Biochemist: The target is the Rop-like protein from Halomonas: MRHEKLSNIAQGISGITKIIQEDLRRDADANAQPFINQYHLGCLMSAIEELASQADEMAEEMAEEKEGVSCR

The starting minibinder is: NKLVKLIKIQKRAAKAMRRVRKIKGDKKGIKKIIKLLDKLIDAAATAMQNDDEDALEEAEEALEEIEELLDELENQ

The two are predicted to dock like this:
């Protein structure tokens, strides 16, 4: 189950990075304004950081289960 | 874990994109970074889909090149 959650996290972040990169491409290719404003970009970054934090927690839990730390 | 390493690379890439957005006036440098981001995103997708360590390394190398270019552009 943790492998599925990690895969979902990676896919979610990939979708977010694609959206941000497309906004950058549009800004560079024309005099168009970016369509993601500063507030929304901040929201996307916060989501990515929270998802990465959850991935780190899952990695710690998997290491602890392997060592049996939770059964002290 | 390859997925955790990939997630960290993707997070660094997003932070790099935030830095790119603040750069004004050097469109050639920005376009070069955008092409490297295309490479990174494609390599990340391959690494997730095929559990491919070579693709993961390629994504990390693209990210490092992006960060070097950003340091250069921010110091102009």
């Amino acid at each position: 189950m943790r492998h599925e959650k990690l895969s979902n996290i990676a896919q979610g972040i990939s979708g977010i990075t694609k959206i941000i990169q497309e906004d950058l491409r549009r800004d560079a290719d024309a005099n168009a304004q970016p369509f993601i404003n500063q507030y929304h970009l901040g929201c996307l970054m916060s989501a990515i950081e929270e998802l990465a934090s959850q991935a780190d927690e899952m990695a710690e839990e998997m290491a602890e289960e392997k060592e049996g730390v939770s059964c002290r | 874990n390859k997925l955790v390493k990939l997630i960290k690379i993707q997070k660094r890439a997003a932070k790099a994109m935030r830095r790119v957005r603040k750069i004004k006036g050097d469109k050639k440098g920005i376009k070069k970074i955008i092409k490297l981001l295309d490479k990174l995103i494609d390599a990340a997708a391959t690494a997730m889909q095929n559990d491919d360590e070579d693709a993961l390394e390629e994504a990390e190398e693209a990210l490092e090149e992006i960060e070097e270019l950003l340091d250069e552009l921010e110091n102009q």

Structural biologist: All the structures and binding effects here come from computation, not measurement.

Biochemist: What does V4F+K11F do?

Structural biologist: Predicted binding is about the same, so the starting design remains the template. In binder helix 1, Phe4 trades target Leu6 for Ala55, while Phe11 keeps lysine's contacts with target Ile48 and Glu49 and adds Ala52. Together, the rings bring no evident advantage.

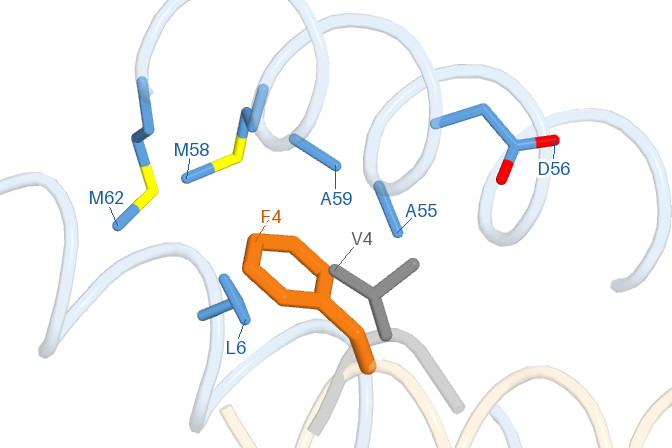
V4F, with the old side chain gray, the new one orange, and target residues including Leu6, Ala55 and Ala59 blue. These views use one predicted model apiece and draw its polar contacts as dashes; some don't hold up in repeat predictions, and the text doesn't count them.

Biochemist: And V4L+A14L?

Structural biologist: That variant is predicted to bind worse. Leu4 leaves target Leu6 for Ala55 and Asp56. Further along helix 1, Ala14 touches only target Met45, whereas leucine also reaches Thr17 and Ile48. Binder Lys11 and Arg18 each lose some packing, so the added bulk may crowd its neighbors.

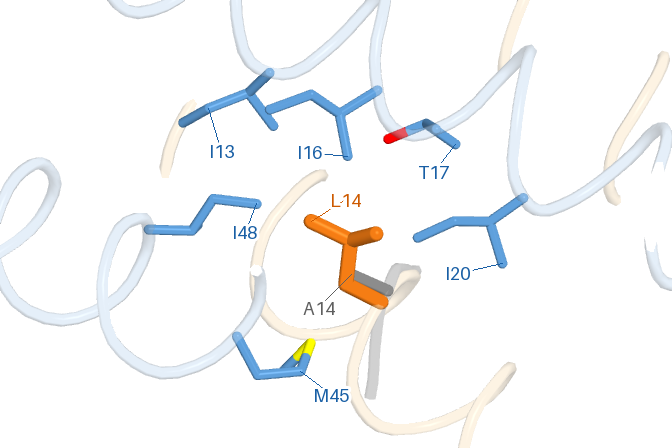
A14L beside target Thr17, Met45 and Ile48.

Biochemist: How does M17I+R18I fare?

Structural biologist: It is a predicted gain and becomes the template. In helix 1, Ile17 retains target Ile20, Gln21 and Leu24 but gives up Thr17. Ile18 meets target Leu41 and Met45, as arginine does. Compact, uncharged side chains plausibly suit this largely hydrophobic patch, though neither edit can be credited alone.

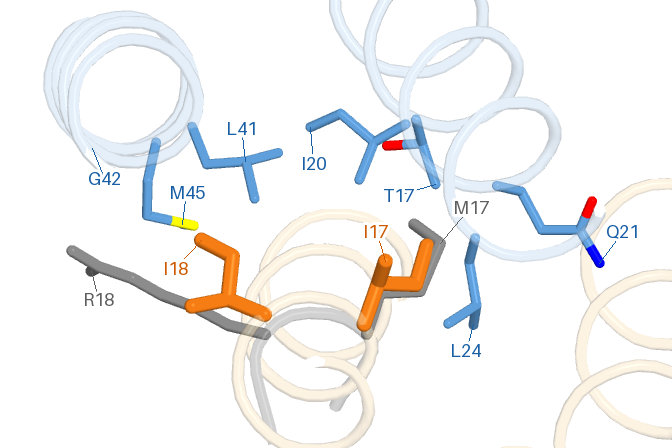
M17I+R18I with target Ile20, Gln21, Leu24, Leu41 and Met45.

Biochemist: What about I7M+M48I?

Structural biologist: Predicted binding is weaker. In helix 1, Met7 gains target Leu6 but loses Ala52; in helix 2, Ile48 adds target Gln11 to Ala10. Flexible methionine may fit the hydrophobic site less well than isoleucine, but the contacts give no clear explanation.

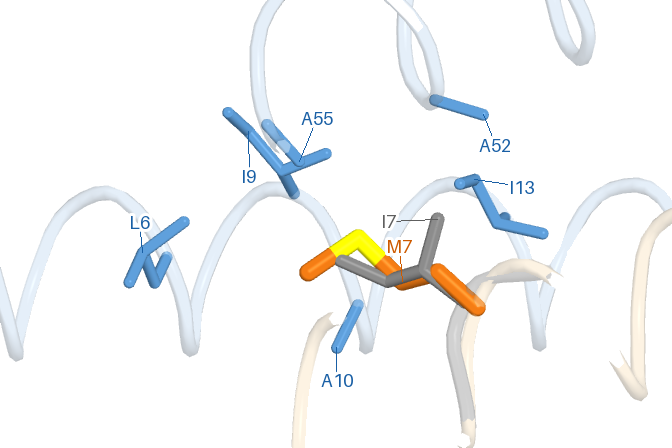
I7M among target Leu6, Ile9, Ala10, Ile13, Ala52 and Ala55.

Biochemist: And I7F+M48A, at the same positions?

Structural biologist: This is a large predicted loss. Phe7 leaves target Ile9, Ile13 and Ala52 for Leu6, Asp56 and Ala59, and binder Lys8 loses its salt bridge to target Asp56. Ala48 hardly reaches the target. The ring may be too big for its site, and the alanine too small.

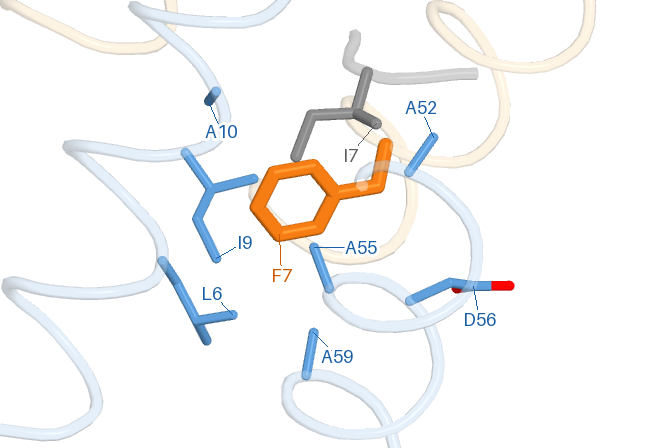
I7F with target Leu6, Ile9, Ala52, Asp56 and Ala59.

Biochemist: What happens with R21V+I30V?

Structural biologist: It is computed to be unfavorable. Valine at binder position 21, in helix 1, keeps target Leu24 and Leu41 and adds Met45, but cannot replace arginine's salt bridge to Asp23. Val30, in helix 2, now meets target Leu24. The binder also shifts, with its Ile7 losing target Ile9, Ile13 and Ala52, so arginine may help set the alignment.

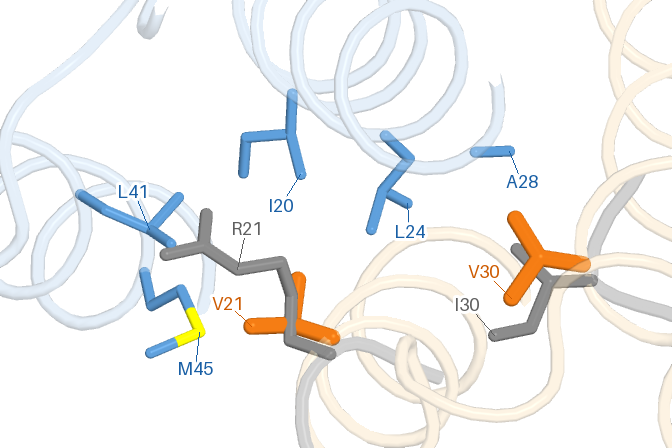
R21V+I30V near target Leu24, Leu41 and Met45, with the old binder superimposed on the new pose.

Biochemist: How about A14L+R21Y?

Structural biologist: The variant is predicted to bind more weakly. Tyr21 adds packing against target Ile20 and Ile36, but offers Asp23 a hydrogen bond in place of a salt bridge. Leu14 again reaches target Ile48. Either the lost charge or crowding could be responsible.

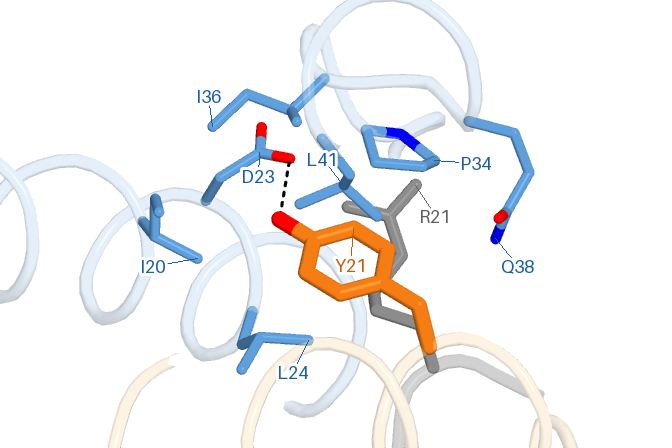
R21Y with target Ile20, Asp23, Leu24, Ile36 and Leu41.

Biochemist: What comes of K22E+L37Q?

Structural biologist: It is predicted to bind worse. Binder position 22 has no lasting target contact with either side chain, and Gln37, in helix 2, rests against target Gln21 as leucine does. The contacts leave this result unexplained.

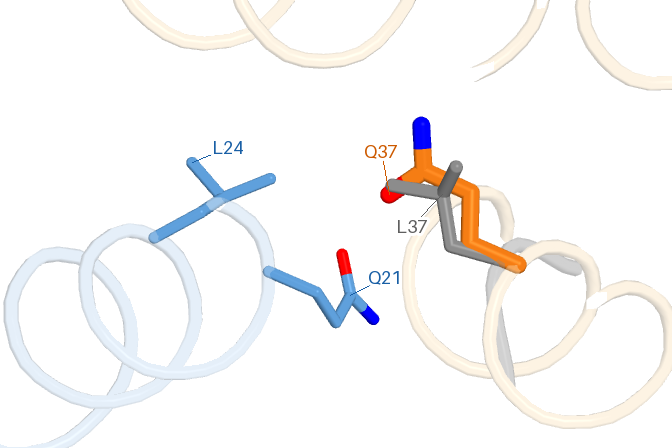
L37Q beside target Gln21 and Leu24.

Biochemist: And M48L+A62L?

Structural biologist: Predicted binding is stronger, and both edits join the template. Leu48 lies against target Ala10 and Gln11, where methionine reaches only Ala10. Isoleucine makes those same contacts in an earlier, losing variant, so any benefit may lie in leucine's shape or its preference for helices. Leu62, in helix 3, is off the interface but could help the binder's own packing.

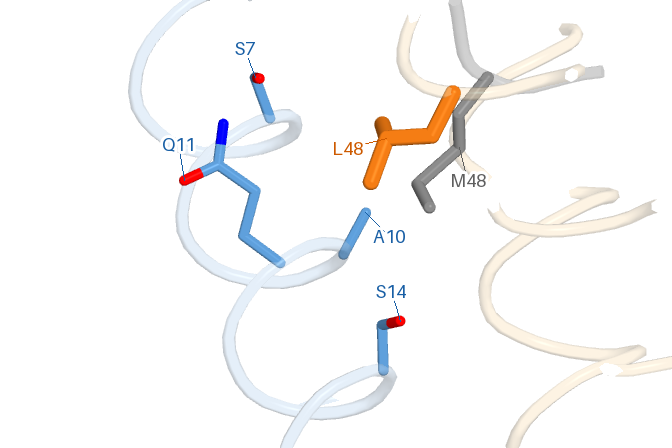
M48L with target Ser7, Ala10, Gln11 and Ser14.

Biochemist: What does Q10E+I34V give?

Structural biologist: A large predicted loss. Glu10, in helix 1, adds hydrogen bonds to target Ser14. Val34, in helix 2, keeps target Gln21 and Leu24 and adds Arg25, while binder Ile41 loses target Thr17. Little there accounts for the drop, though partly burying a charge or trimming a hydrophobic side chain could be costly.

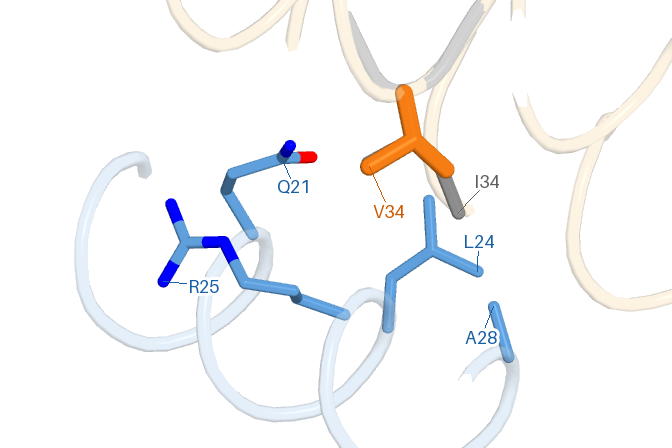
I34V near target Gln21, Leu24 and Arg25.

Biochemist: How does I33V+A45D compare?

Structural biologist: It is predicted to bind more tightly and becomes the template. In helix 2, Ala45 only grazes target Lys18, whereas aspartate forms a salt bridge with it and a hydrogen bond to target Ser14. Binder position 33 stays off the interface. The new polar contacts are the likelier cause, although the edits are not separated.

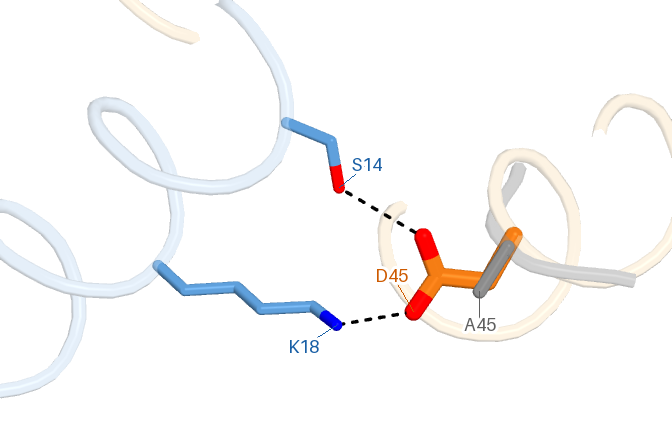
A45D with target Ser14 and Lys18.

Biochemist: What about K15Y+L48Q?

Structural biologist: That pair is computed to be unfavorable. Tyr15, in helix 1, keeps target Met45 but swaps the salt bridge to Glu49 for a hydrogen bond and packing. Gln48 hydrogen-bonds to the backbone of target Ser7 and loses Ala10. A polar amide may be a poor substitute for leucine against that methyl group.

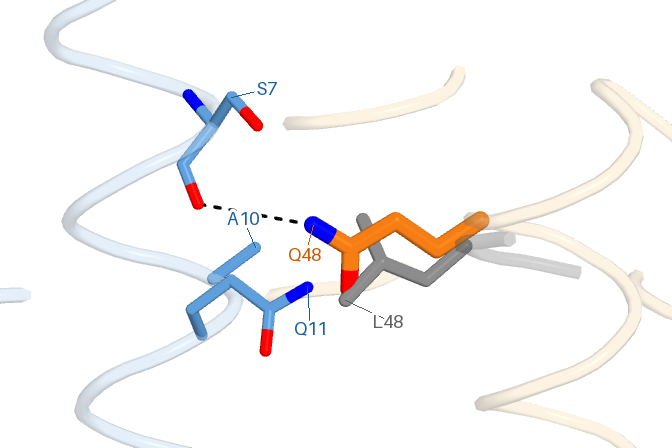
L48Q beside target Ser7, Ala10 and Gln11.

Biochemist: And K15E+K31F?

Structural biologist: Predicted binding is essentially unchanged, so the template stays. Glu15 puts a negative charge near target Glu49, but binder Lys11 takes over the salt bridge. Phe31, in helix 2, reaches target Ala28, where lysine has no stable contact. These changes may offset one another.

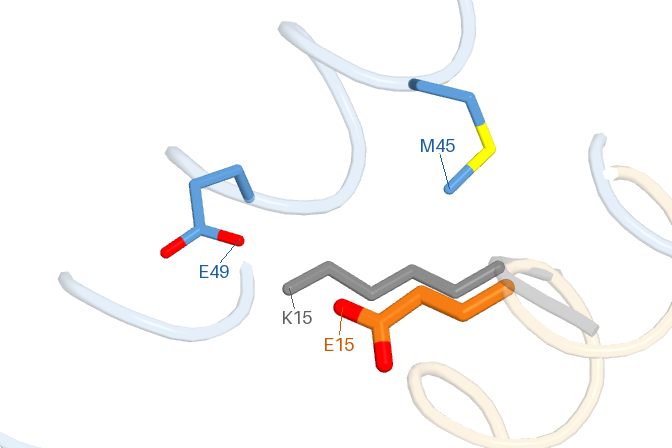
K15E with target Met45 and Glu49.

Biochemist: What is the effect of I34V+L37Y?

Structural biologist: It is predicted to bind much worse. Val34 again adds target Arg25, and Tyr37 keeps leucine's contact with target Gln21. However, binder Ile17 loses target Gln21, and binder Arg21 loses target Leu24. Reshaping this part of helix 2 may disturb how helix 1 sits.

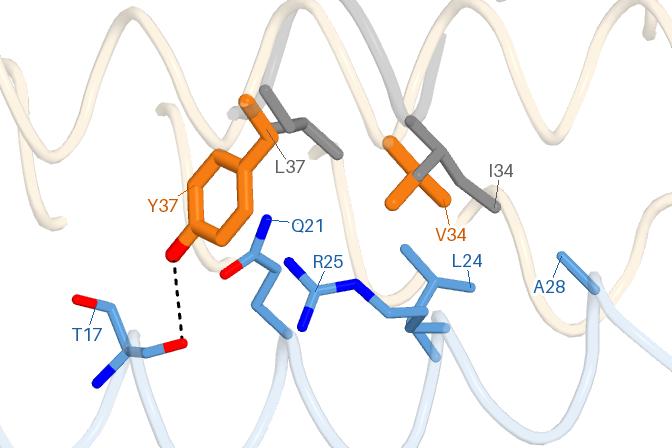
I34V+L37Y near target Gln21, Leu24 and Arg25.

Biochemist: How about R21W+L37S?

Structural biologist: Predicted binding is far weaker. Trp21 lies against target Ile20, Asp23, Leu24 and Leu41, but lacks arginine's salt bridges to Asp23 and Asp27 and its hydrogen bond to the Ile36 backbone. Ser37 trades packing for a hydrogen bond with target Gln21. The ring seems a poor match for the acidic patch, though serine may share the blame.

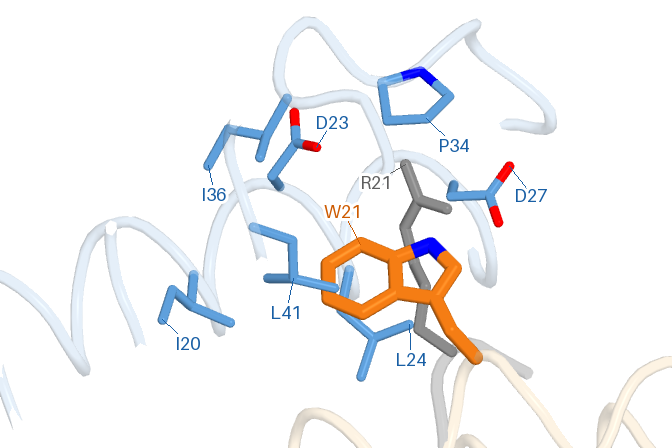
R21W with target Ile20, Asp23, Leu24, Asp27, Ile36 and Leu41.

Biochemist: What happens with Q10L+A14V?

Structural biologist: It is computed to be strongly unfavorable. Leu10 spreads over target Ile13, Ser14 and Thr17, but cannot make glutamine's hydrogen bond to the target Ala10 backbone. Val14 adds target Thr17, Ile20 and Ile48, while binder Arg21 loses target Asp27. The extra packing apparently fails to repay the lost polar contacts or possible crowding.

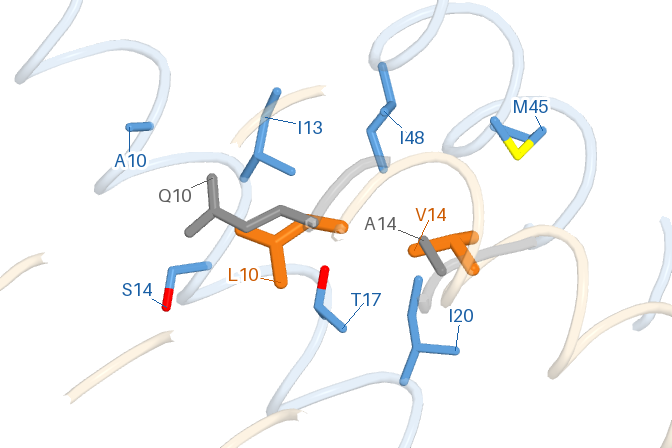
Q10L+A14V among target Ala10, Ile13, Ser14, Thr17, Met45 and Ile48.

Biochemist: And L3A+K15N?

Structural biologist: That is a predicted loss. At the start of helix 1, Leu3 covers target His3, Leu6 and Ser7, while alanine keeps only Leu6. Asn15 loses the salt bridge to target Glu49 and only brushes Met45. Since the Glu15 variant is tolerated, shortening Leu3 may matter more.

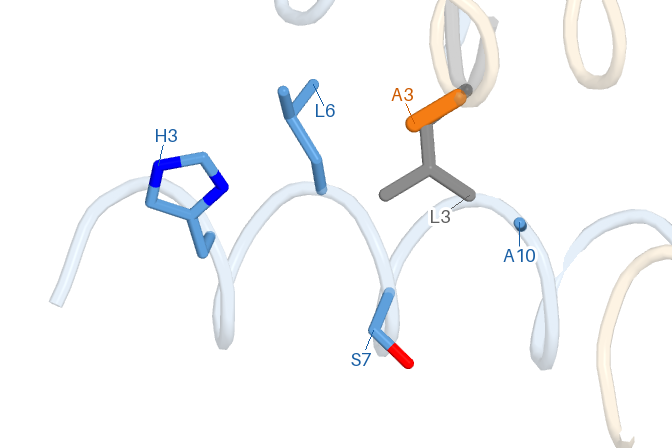
L3A beside target His3, Leu6 and Ser7.

Biochemist: What does I18L+I34L do?

Structural biologist: It is predicted to bind much more weakly. Leu18 adds target Leu41 to Met45, and Leu34 keeps target Leu24 but loses its backbone hydrogen bond to target Gln21. Binder Leu37 also loses that glutamine, and binder Arg21 loses target Asp27. Leucine and isoleucine are isomers, so branching appears to matter at one or both positions.

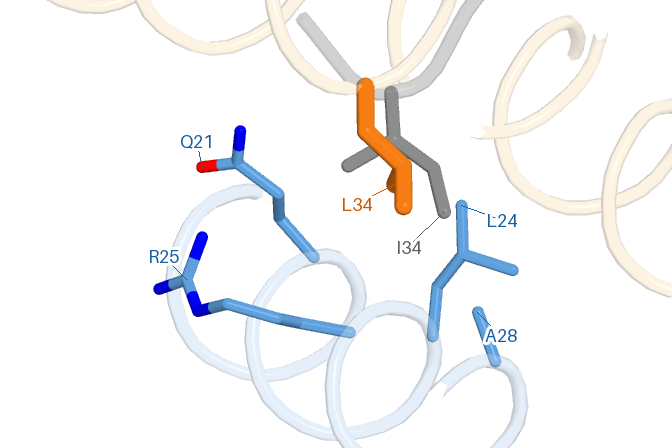
I34L near target Gln21, Leu24 and Arg25.

Biochemist: Which design is best overall?

Structural biologist: The template carrying M17I+R18I+I33V+A45D+M48L+A62L is predicted to bind far better than the start, with a confidently modelled interface. Its sequence is: NKLVKLIKIQKRAAKAIIRVRKIKGDKKGIKKVIKLLDKLIDAADTALQNDDEDALEEAEELLEEIEELLDELENQ

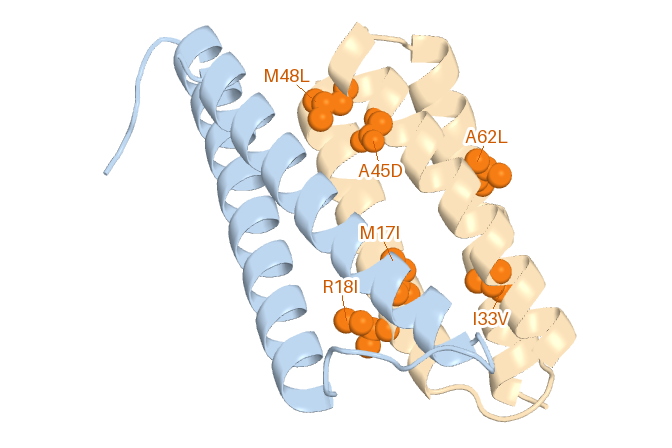
The final complex, with the target pale blue, the binder pale orange and side chains changed from the start as orange spheres.

Biochemist: So what does this target want from a binder?

Structural biologist: The predictions favor two helices that combine closely fitted hydrophobic side chains with matched charges. On binder helix 1, that means Leu3 against target Leu6, Ile7 among target Ile9, Ala10, Ala52 and Ala55, and a small Ala14 against target Met45. Binder Ile17 covers target Ile20 and Leu24, and Ile18 adds to the packing on target Met45. On helix 2, they favor Ile34 and Leu37 around target Gln21 and Leu24, and Leu48 against target Ala10.

The preferred polar contacts pair binder Arg21 with target Asp23 and Asp27, binder Asp45 with target Ser14 and Lys18, and a neutral Gln10 with the target Ala10 backbone. Binder Lys8 and Asp38 bridge to target Asp56 and Arg25, respectively, though no edit tests them. Binder positions 4, 11, 15 and 31 appear to allow some variation.

The predictions argue against replacing binder Arg21, enlarging Ala14, putting a ring at position 7, reshaping Ile34 or Leu37, and making position 48 small or polar. Because all the edits come in pairs, each of these preferences is an inference. Overall, the predictions favor matching shape and charge over simply touching more of the target.